# Mutating a nanobody against NHP2-like protein 1

Target, NHP2-like protein 1: MTEPEVNPKAYPLADAQLTKTLLDLVQQSANYKQLRKGANEATKTLNRGIAEFIVMAADAEPLEIILHLPLLCEDKNVPYVFVRSKQALGRACGVSRPVIACSVTIKEGSQLKPQIQSVQQAIERLLV

Starting nanobody: QVQLVESGGGLVQPGGSLRLSCAASGFPIDDVFMTWVRQAPGKGPEWIAVIDSNGYAVRTDSTKGRFTISRDNAKNTLYLQMTSLKPEDTALYYCAKSEDDFGADYYRGPGTQVTVSS

In silico complex, binder last:
Amino acid sequence: MTEPEVNPKAYPLADAQLTKTLLDLVQQSANYKQLRKGANEATKTLNRGIAEFIVMAADAEPLEIILHLPLLCEDKNVPYVFVRSKQALGRACGVSRPVIACSVTIKEGSQLKPQIQSVQQAIERLLV
Amino acid sequence: QVQLVESGGGLVQPGGSLRLSCAASGFPIDDVFMTWVRQAPGKGPEWIAVIDSNGYAVRTDSTKGRFTISRDNAKNTLYLQMTSLKPEDTALYYCAKSEDDFGADYYRGPGTQVTVSS
């Protein structure tokens, strides 16, 4: 399938491989109760200092309603990344509606910690 | 049933101030995050400021701290206080809300025009 053009403000954008890893981890995070769904919830986790990383959808319309999140993430030193599809992100979050942003949250003793750390490093490599 | 109606725009000289209002109905304004967005002629929409359900606000760097978002929960009204206005601030300004906790859909008002010209 030909990939649609992505809004250049959706930076950094995960490639296909990282996207699959991110969506799988989001789904696992939901199962482990380490996920907050939605742009409002993602904003709250950043303000509370409990976000491990933030995933956003590049096809949010208008994208501008979530562009405060990259700024807040940079201010809080939290990794952030866009995936192409809000429909795919919604499915990963375990809901039947599109999701334009979500937050994988800090949990002491989490079984997901190695996977979360690996994703955080992969996101940081996108900035090189 | 959800309705957002902006007001307070108009023609103002450079250096002037305006306070924009966004009257909300059909939902409590502190139930979701609320956003001010502007769209200048021939340009795409630009995010200006957001205020979350708890009252925490973030604003775009492009306005250099000249614009402040706030709200009055008793009046169910969102505000944008604009100061030191410049010609490049000329745009249609509108407020928007997320549809639900997921933020995938949004509603916006029709907007209020701000024109900064001598």
């Amino acid at each position: 399938m030909t990939e649609p053009e992505v809004n250049p403000k959706a930076y950094p954008l995960a490639d296909a491989q990282l996207t699959k890893t991110l969506l799988d981890l989001v789904q696992q995070s939901a199962n482990y109760k380490q996920l907050r769904k939605g742009a409002n919830e993602a904003t709250k986790t950043l303000n509370r200092g409990i976000a491990e990383f933030i995933v956003m959808a590049a096809d949010a319309e208008p994208l501008e309603i979530i562009l405060h999140l990259p700024l807040l993430c940079e201010d809080k030193n939290v990794p952030y990344v866009f995936v192409r599809s809000k429909q795919a992100l919604g499915r990963a979050c375990g809901v039947s509606r599109p999701v334009i942003a979500c937050s994988v949250t800090i949990k002491e003793g989490s079984q997901l910690k190695p996977q979360i750390q690996s994703v955080q490093q992969a996101i940081e490599r996108l900035l090189v | 049933q959800v309705q957002l109606v902006e007001s307070g725009g108009g023609l103002v000289q450079p250096g002037g101030s305006l306070r924009l209002s966004c009257a909300a109905s059909g939902f409590p304004i502190d139930d979701v995050f609320m956003t001010w967005v502007r769209q200048a002629p021939g340009k795409g929409p630009e995010w200006i400021a957001v205020i979350d359900s708890n009252g925490y606000a973030v604003r775009t760097d492009s306005t250099k701290g000249r614009f402040t978002i706030s709200r009055d929960n008793a009046k169910n009204t969102l505000y944008l206080q604009m100061t030191s206005l410049k010609p490049e601030d000329t745009a249609l300004y509108y407020c928007a809300k997320s549809e639900d906790d997921f933020g995938a859909d949004y509603y916006r008002g029709p907007g209020t025009q701000v024109t900064v010209s001598s």

The target site included a polar helix bearing N40, T43, K44, N47 and R48, a more hydrophobic helix running through I65, H68 and L72, and a loop spanning V95 to I100. Initially, binder F33 in CDR1 lay against target A39 and N40, and framework W47 against target E64 and L67. CDR3 met the loop, where binder D100 and D105 formed salt bridges with target R97.

All structures and outcomes here were computed rather than measured. Numbering is sequential along each chain and follows no antibody scheme. Each candidate carried mutations in the binder and was compared with the reference, the best design up to that point.

1. V50H was predicted to destabilize the complex. This CDR2 valine had only grazed target H68, and the histidine variant could not be placed reliably. A larger, polar ring may have been hard to accommodate there.

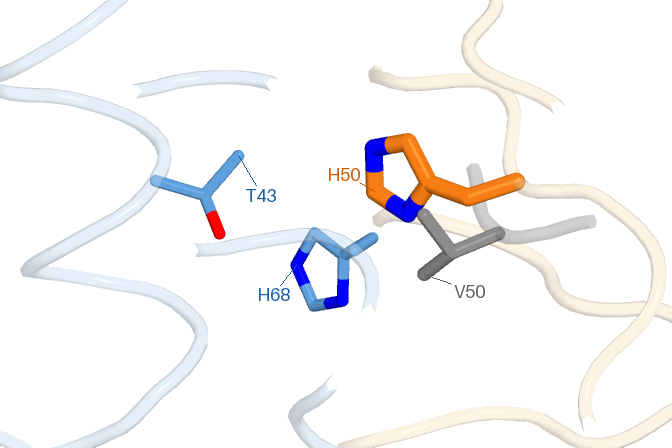
V50H beside target T43 and H68, with the old side chain gray, the new one orange and target residues blue. Dashes in these pictures mark polar contacts in a single prediction; the text counts only contacts that most of the models share.

2. V58Q left predicted stability essentially unchanged. In CDR2, valine had rested on target H68, whereas glutamine only brushed L72 and D75, suggesting that the original contact was dispensable. The starting design remained the reference.

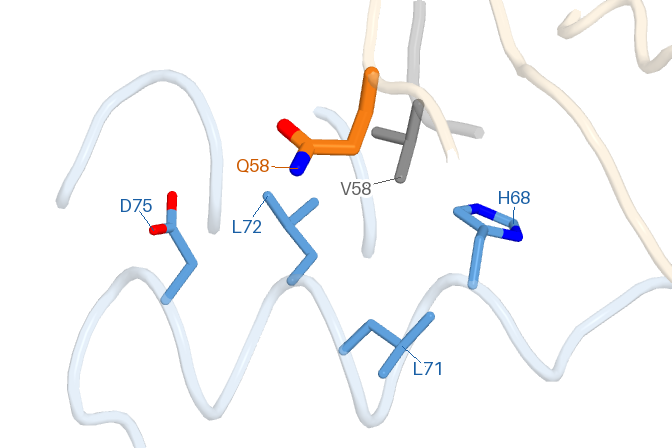
V58Q with target H68, L71, L72 and D75.

3. For S53W+V58E+D101Y+A104D, the predicted effect was negative. Binder A104 had lain against target P98, a poor partner for a carboxylate, and S53W added bulk near target N40. No dependable pose emerged, so the cause stayed unresolved.

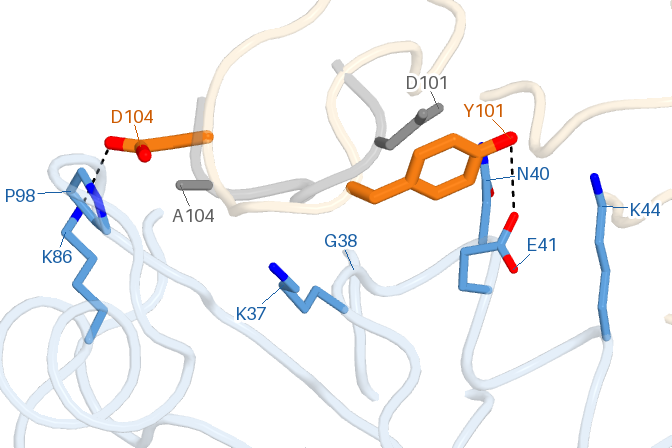
D101Y+A104D near target K37, E41, K86 and P98.

4. V58Y+F102L was predicted to be about neutral and was not kept. Tyrosine preserved the contact with target H68. In CDR3, leucine only skimmed target K37 and V95, where phenylalanine had packed against both and V99. A new contact between binder V32 and target N40 may have compensated.

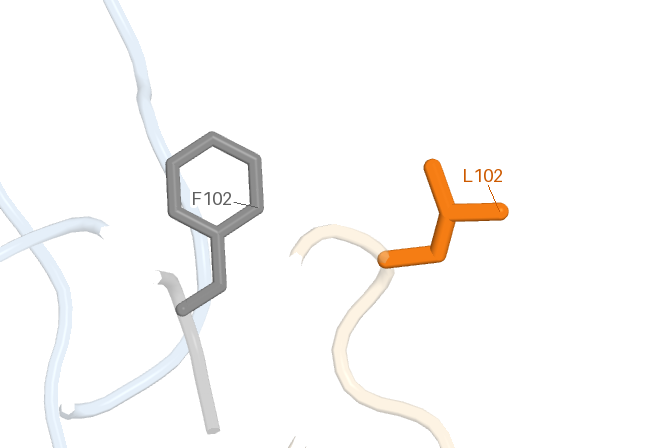
F102L, with the old binder laid onto the new pose and no target residue close enough to draw.

5. F33M+Y56F was predicted to stabilize the complex greatly and became the reference. Flexible methionine retained target A39 and N40 and also reached H68. In CDR2, Y56 had lacked a steady partner, but F56 settled against target N47 and L72, while binder N54 gained contact with target K44. Both new side chains thus bridged the two helices, a plausible source of the gain, although their shares could not be separated.

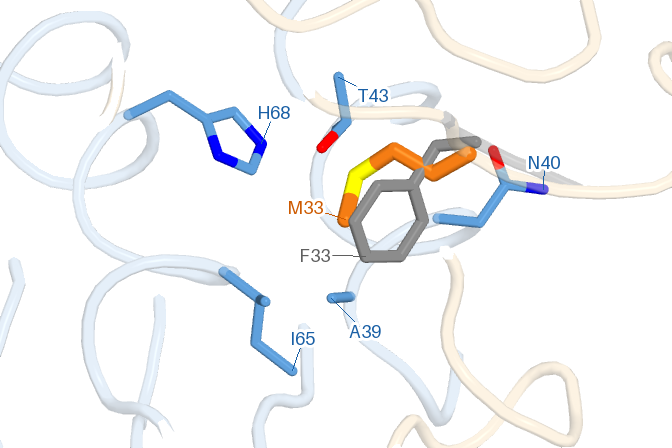
F33M among target A39, N40, T43, I65 and H68.

6. G103V had a negative predicted effect. This CDR3 glycine had scarcely met target I65 and I100; valine packed against P98 and I100, but binder N54 lost target K44. Restricting a flexible backbone may have cost more than the added packing returned.

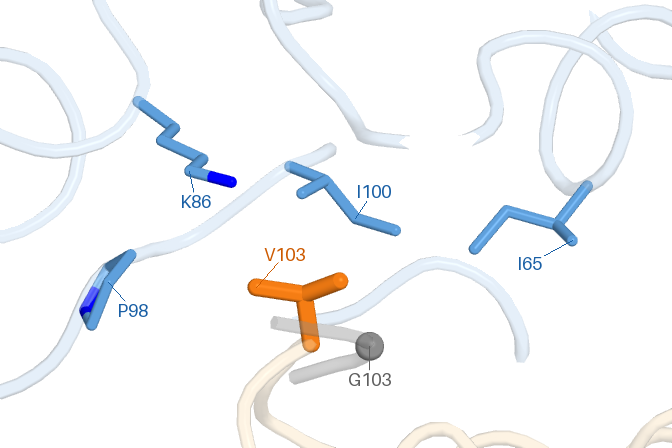
G103V with target I65, K86, P98 and I100.

7. D52M+V58I was predicted to destabilize the complex severely. In the reference, these CDR2 residues touched target T43 and L72, respectively. Both replacements were larger and might have crowded the helices, but there was no trustworthy pose to confirm this.

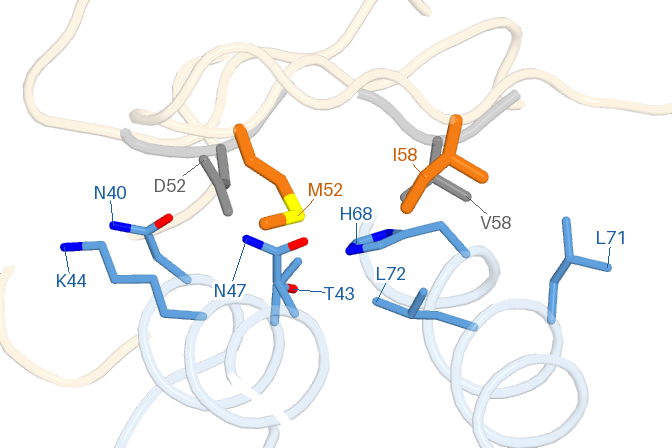
D52M+V58I near target T43, K44, H68 and L72.

8. The predicted effect of V50P+D100Y was strongly negative. Binder V50 had contacted target H68, and D100 had paired with target R97. Proline can distort a strand, and tyrosine cannot form a salt bridge; either could have mattered, but the binding geometry was uncertain.

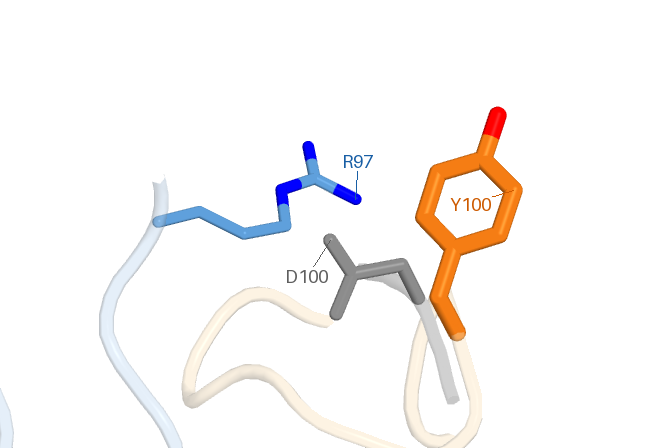
D100Y beside target R97.

9. D52T was predicted to stabilize the complex markedly and was carried forward. Both side chains lay against target T43, so the contacts alone did not explain the gain. Threonine may have suited a confined position by staying compact while avoiding the cost of burying a charge.

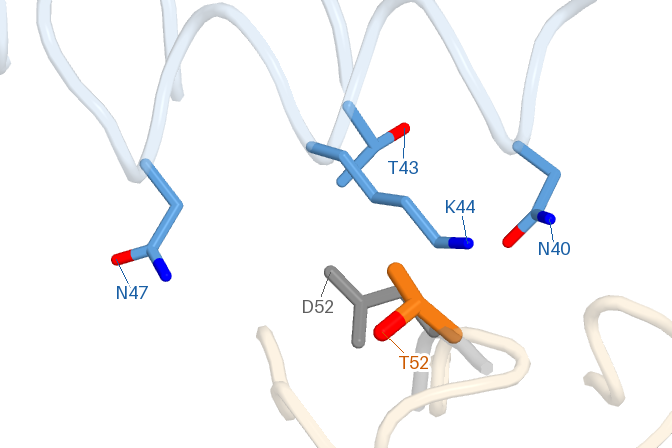
D52T with target N40, T43, K44 and N47.

10. T52H had a large negative predicted effect. Histidine left target T43 to pack and hydrogen-bond with H68, and the pose shifted. Binder D31 gained a salt bridge to target K44, and N54 a hydrogen bond to target N47. However, framework P45 lost target E64, and W47 lost target L67 and H68. The new polar bonds apparently could not repay the lost packing.

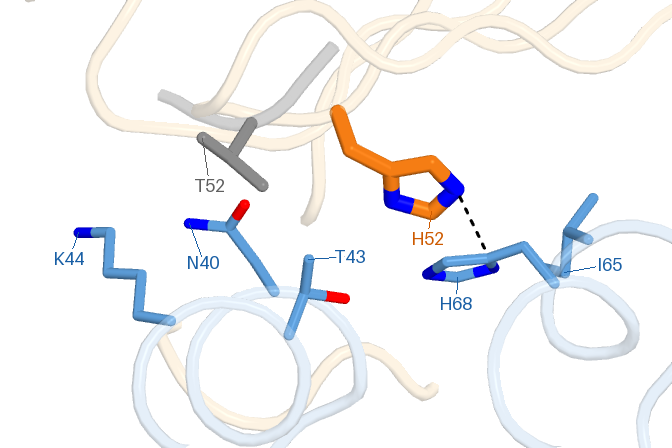
T52H among target N40, T43, K44, I65 and H68.

11. S53P+F56P+S98T+F102Y was predicted to destabilize the complex substantially. Binder S53 had hydrogen-bonded to target N40 and K44, including a backbone bond to N40; proline, lacking both a hydroxyl and an amide hydrogen, kept none of these. Binder P56 lost target T43 and L72 and only grazed N47. In CDR3, T98 remained marginal and Y102 added target V99, making the prolines the likelier causes.

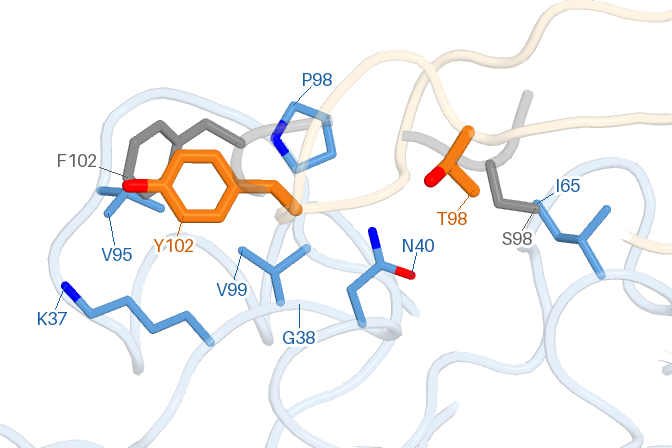
F102Y+S98T near target K37, N40, I65, V95 and V99.

12. For V50Y+N54S+V58A+G103Q, the predicted effect was strongly negative. The mutations enlarged the residue facing target H68, shortened those facing K44 and L72, and replaced the CDR3 glycine. No reliable pose resulted, though single mutations at binder positions 50 and 103 had already been unfavorable.

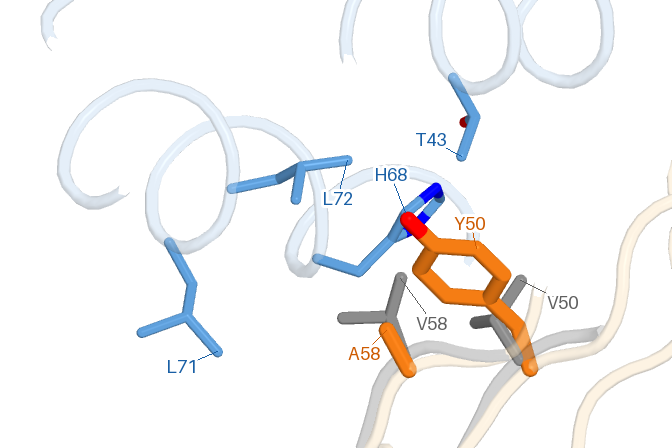
V50Y+V58A laid onto the earlier design's pose, with target T43, H68, L71 and L72.

13. S53E+F56Y was predicted to destabilize the complex greatly. Glutamate lay along target K44 and formed a salt bridge with R48, but gave up serine's hydrogen bonds. Tyrosine retained target L72 while losing T43 and N47, and binder N54 lost target K44. These losses probably outweighed the new charge pair.

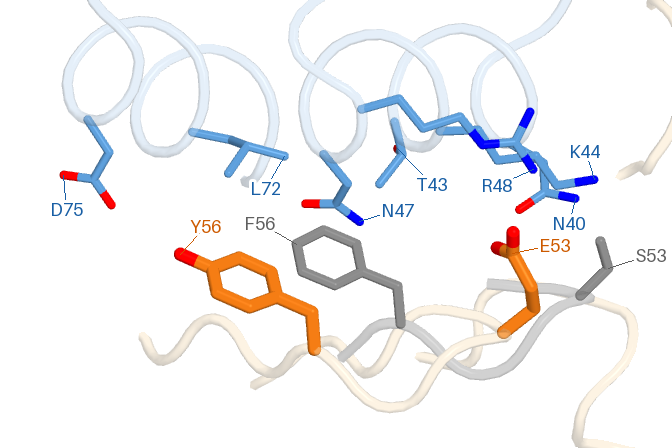
F56Y+S53E near target N40, K44, N47, R48 and L72.

14. F102Y alone made no appreciable difference to predicted stability, and the reference stood. The ring retained target V95 and R97 but lost K37, suggesting that this position tolerated a hydroxyl without benefiting from it.

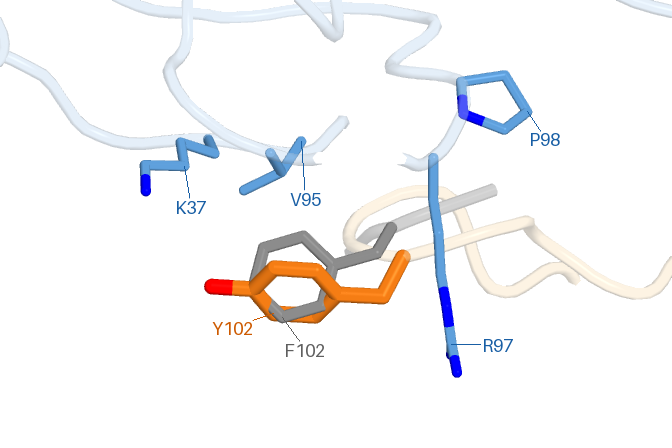
F102Y with target K37, V95, R97 and P98.

15. S53D+N54D+F102Y+Y106F had a positive predicted effect, and all four mutations entered the reference. Unlike the longer glutamate, D53 preserved the hydrogen bonds to target N40, and it formed a salt bridge with K44 despite lying near acidic E41. Binder D54 kept target K44 and paired with R48. Y102 behaved as before, and F106 in CDR3 retained target P62 and I65. Matching the helix's positive charges was the likeliest benefit, although neither aspartate was tested alone.

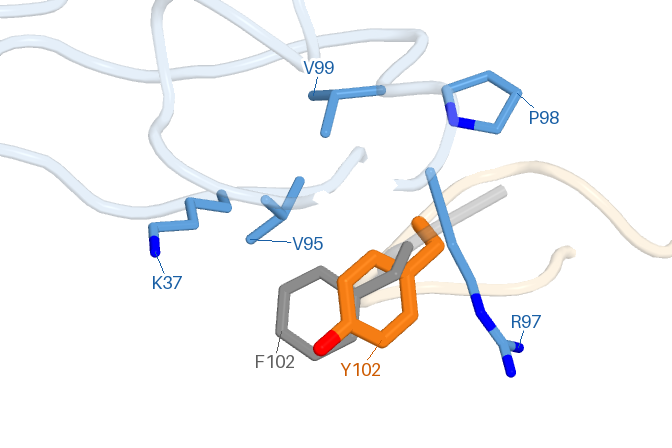
F102Y beside target K37, V95, R97, P98 and V99.

16. T52I+D54E+F56L+D101E was predicted to destabilize the complex. I52 still touched target T43 and K44, E54 kept the salt bridge to target R48, and E101 remained peripheral. L56, however, retained only target N47, losing T43 and L72, and framework D61 lost target L71. Removing the broad aromatic ring was a plausible cause, though it was not isolated.

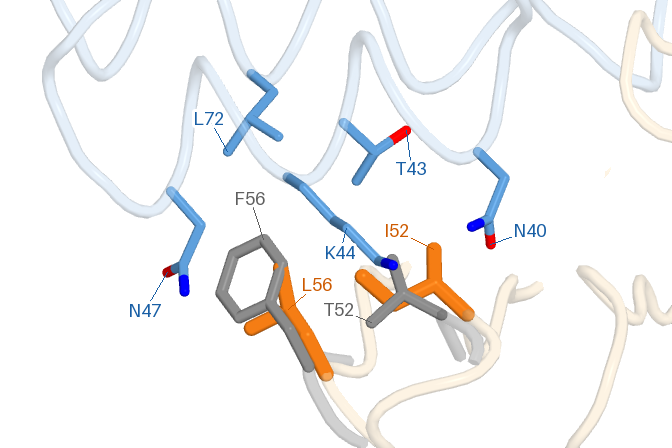
T52I+F56L with target N40, T43, K44, N47 and L72.

The best design overall was candidate 15, carrying F33M+D52T+S53D+N54D+Y56F+F102Y+Y106F. Its interface was modelled with confidence, and its complex was predicted to be far more stable than the starting one.

Final nanobody: QVQLVESGGGLVQPGGSLRLSCAASGFPIDDVMMTWVRQAPGKGPEWIAVITDDGFAVRTDSTKGRFTISRDNAKNTLYLQMTSLKPEDTALYYCAKSEDDYGADFYRGPGTQVTVSS

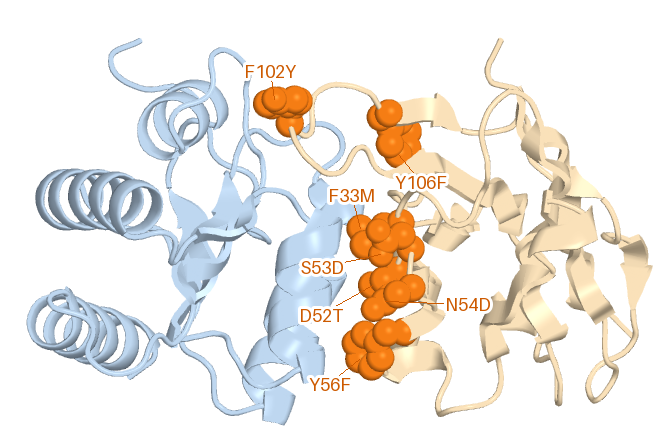
The final complex, with the target pale blue, the binder pale orange and side chains that differ from the start as orange spheres.

For this target, the predictions favored a binder that spanned both helices. They preferred a compact, uncharged threonine at binder position 52 against target T43, and the hydrophobic pair M33 and F56 reaching target H68 and L72. Short acidic side chains at 53 and 54 suited target K44 and R48, with the hydrogen bonds to N40 preserved. Binder P45, W47, V50, V58 and D61 covered the helix from target E64 to L72, while aromatic rings at 102 and 106 met target V95 and R97, and P62 and I65, respectively.

Binder positions 58 and 102 tolerated some variation. The predictions disfavored histidine at 50 or 52 and valine at 103, as well as combinations that put proline at 50, 53 or 56 or otherwise replaced F56. An added hydrogen bond or salt bridge did not rescue candidates that gave up framework packing or the contacts of F56.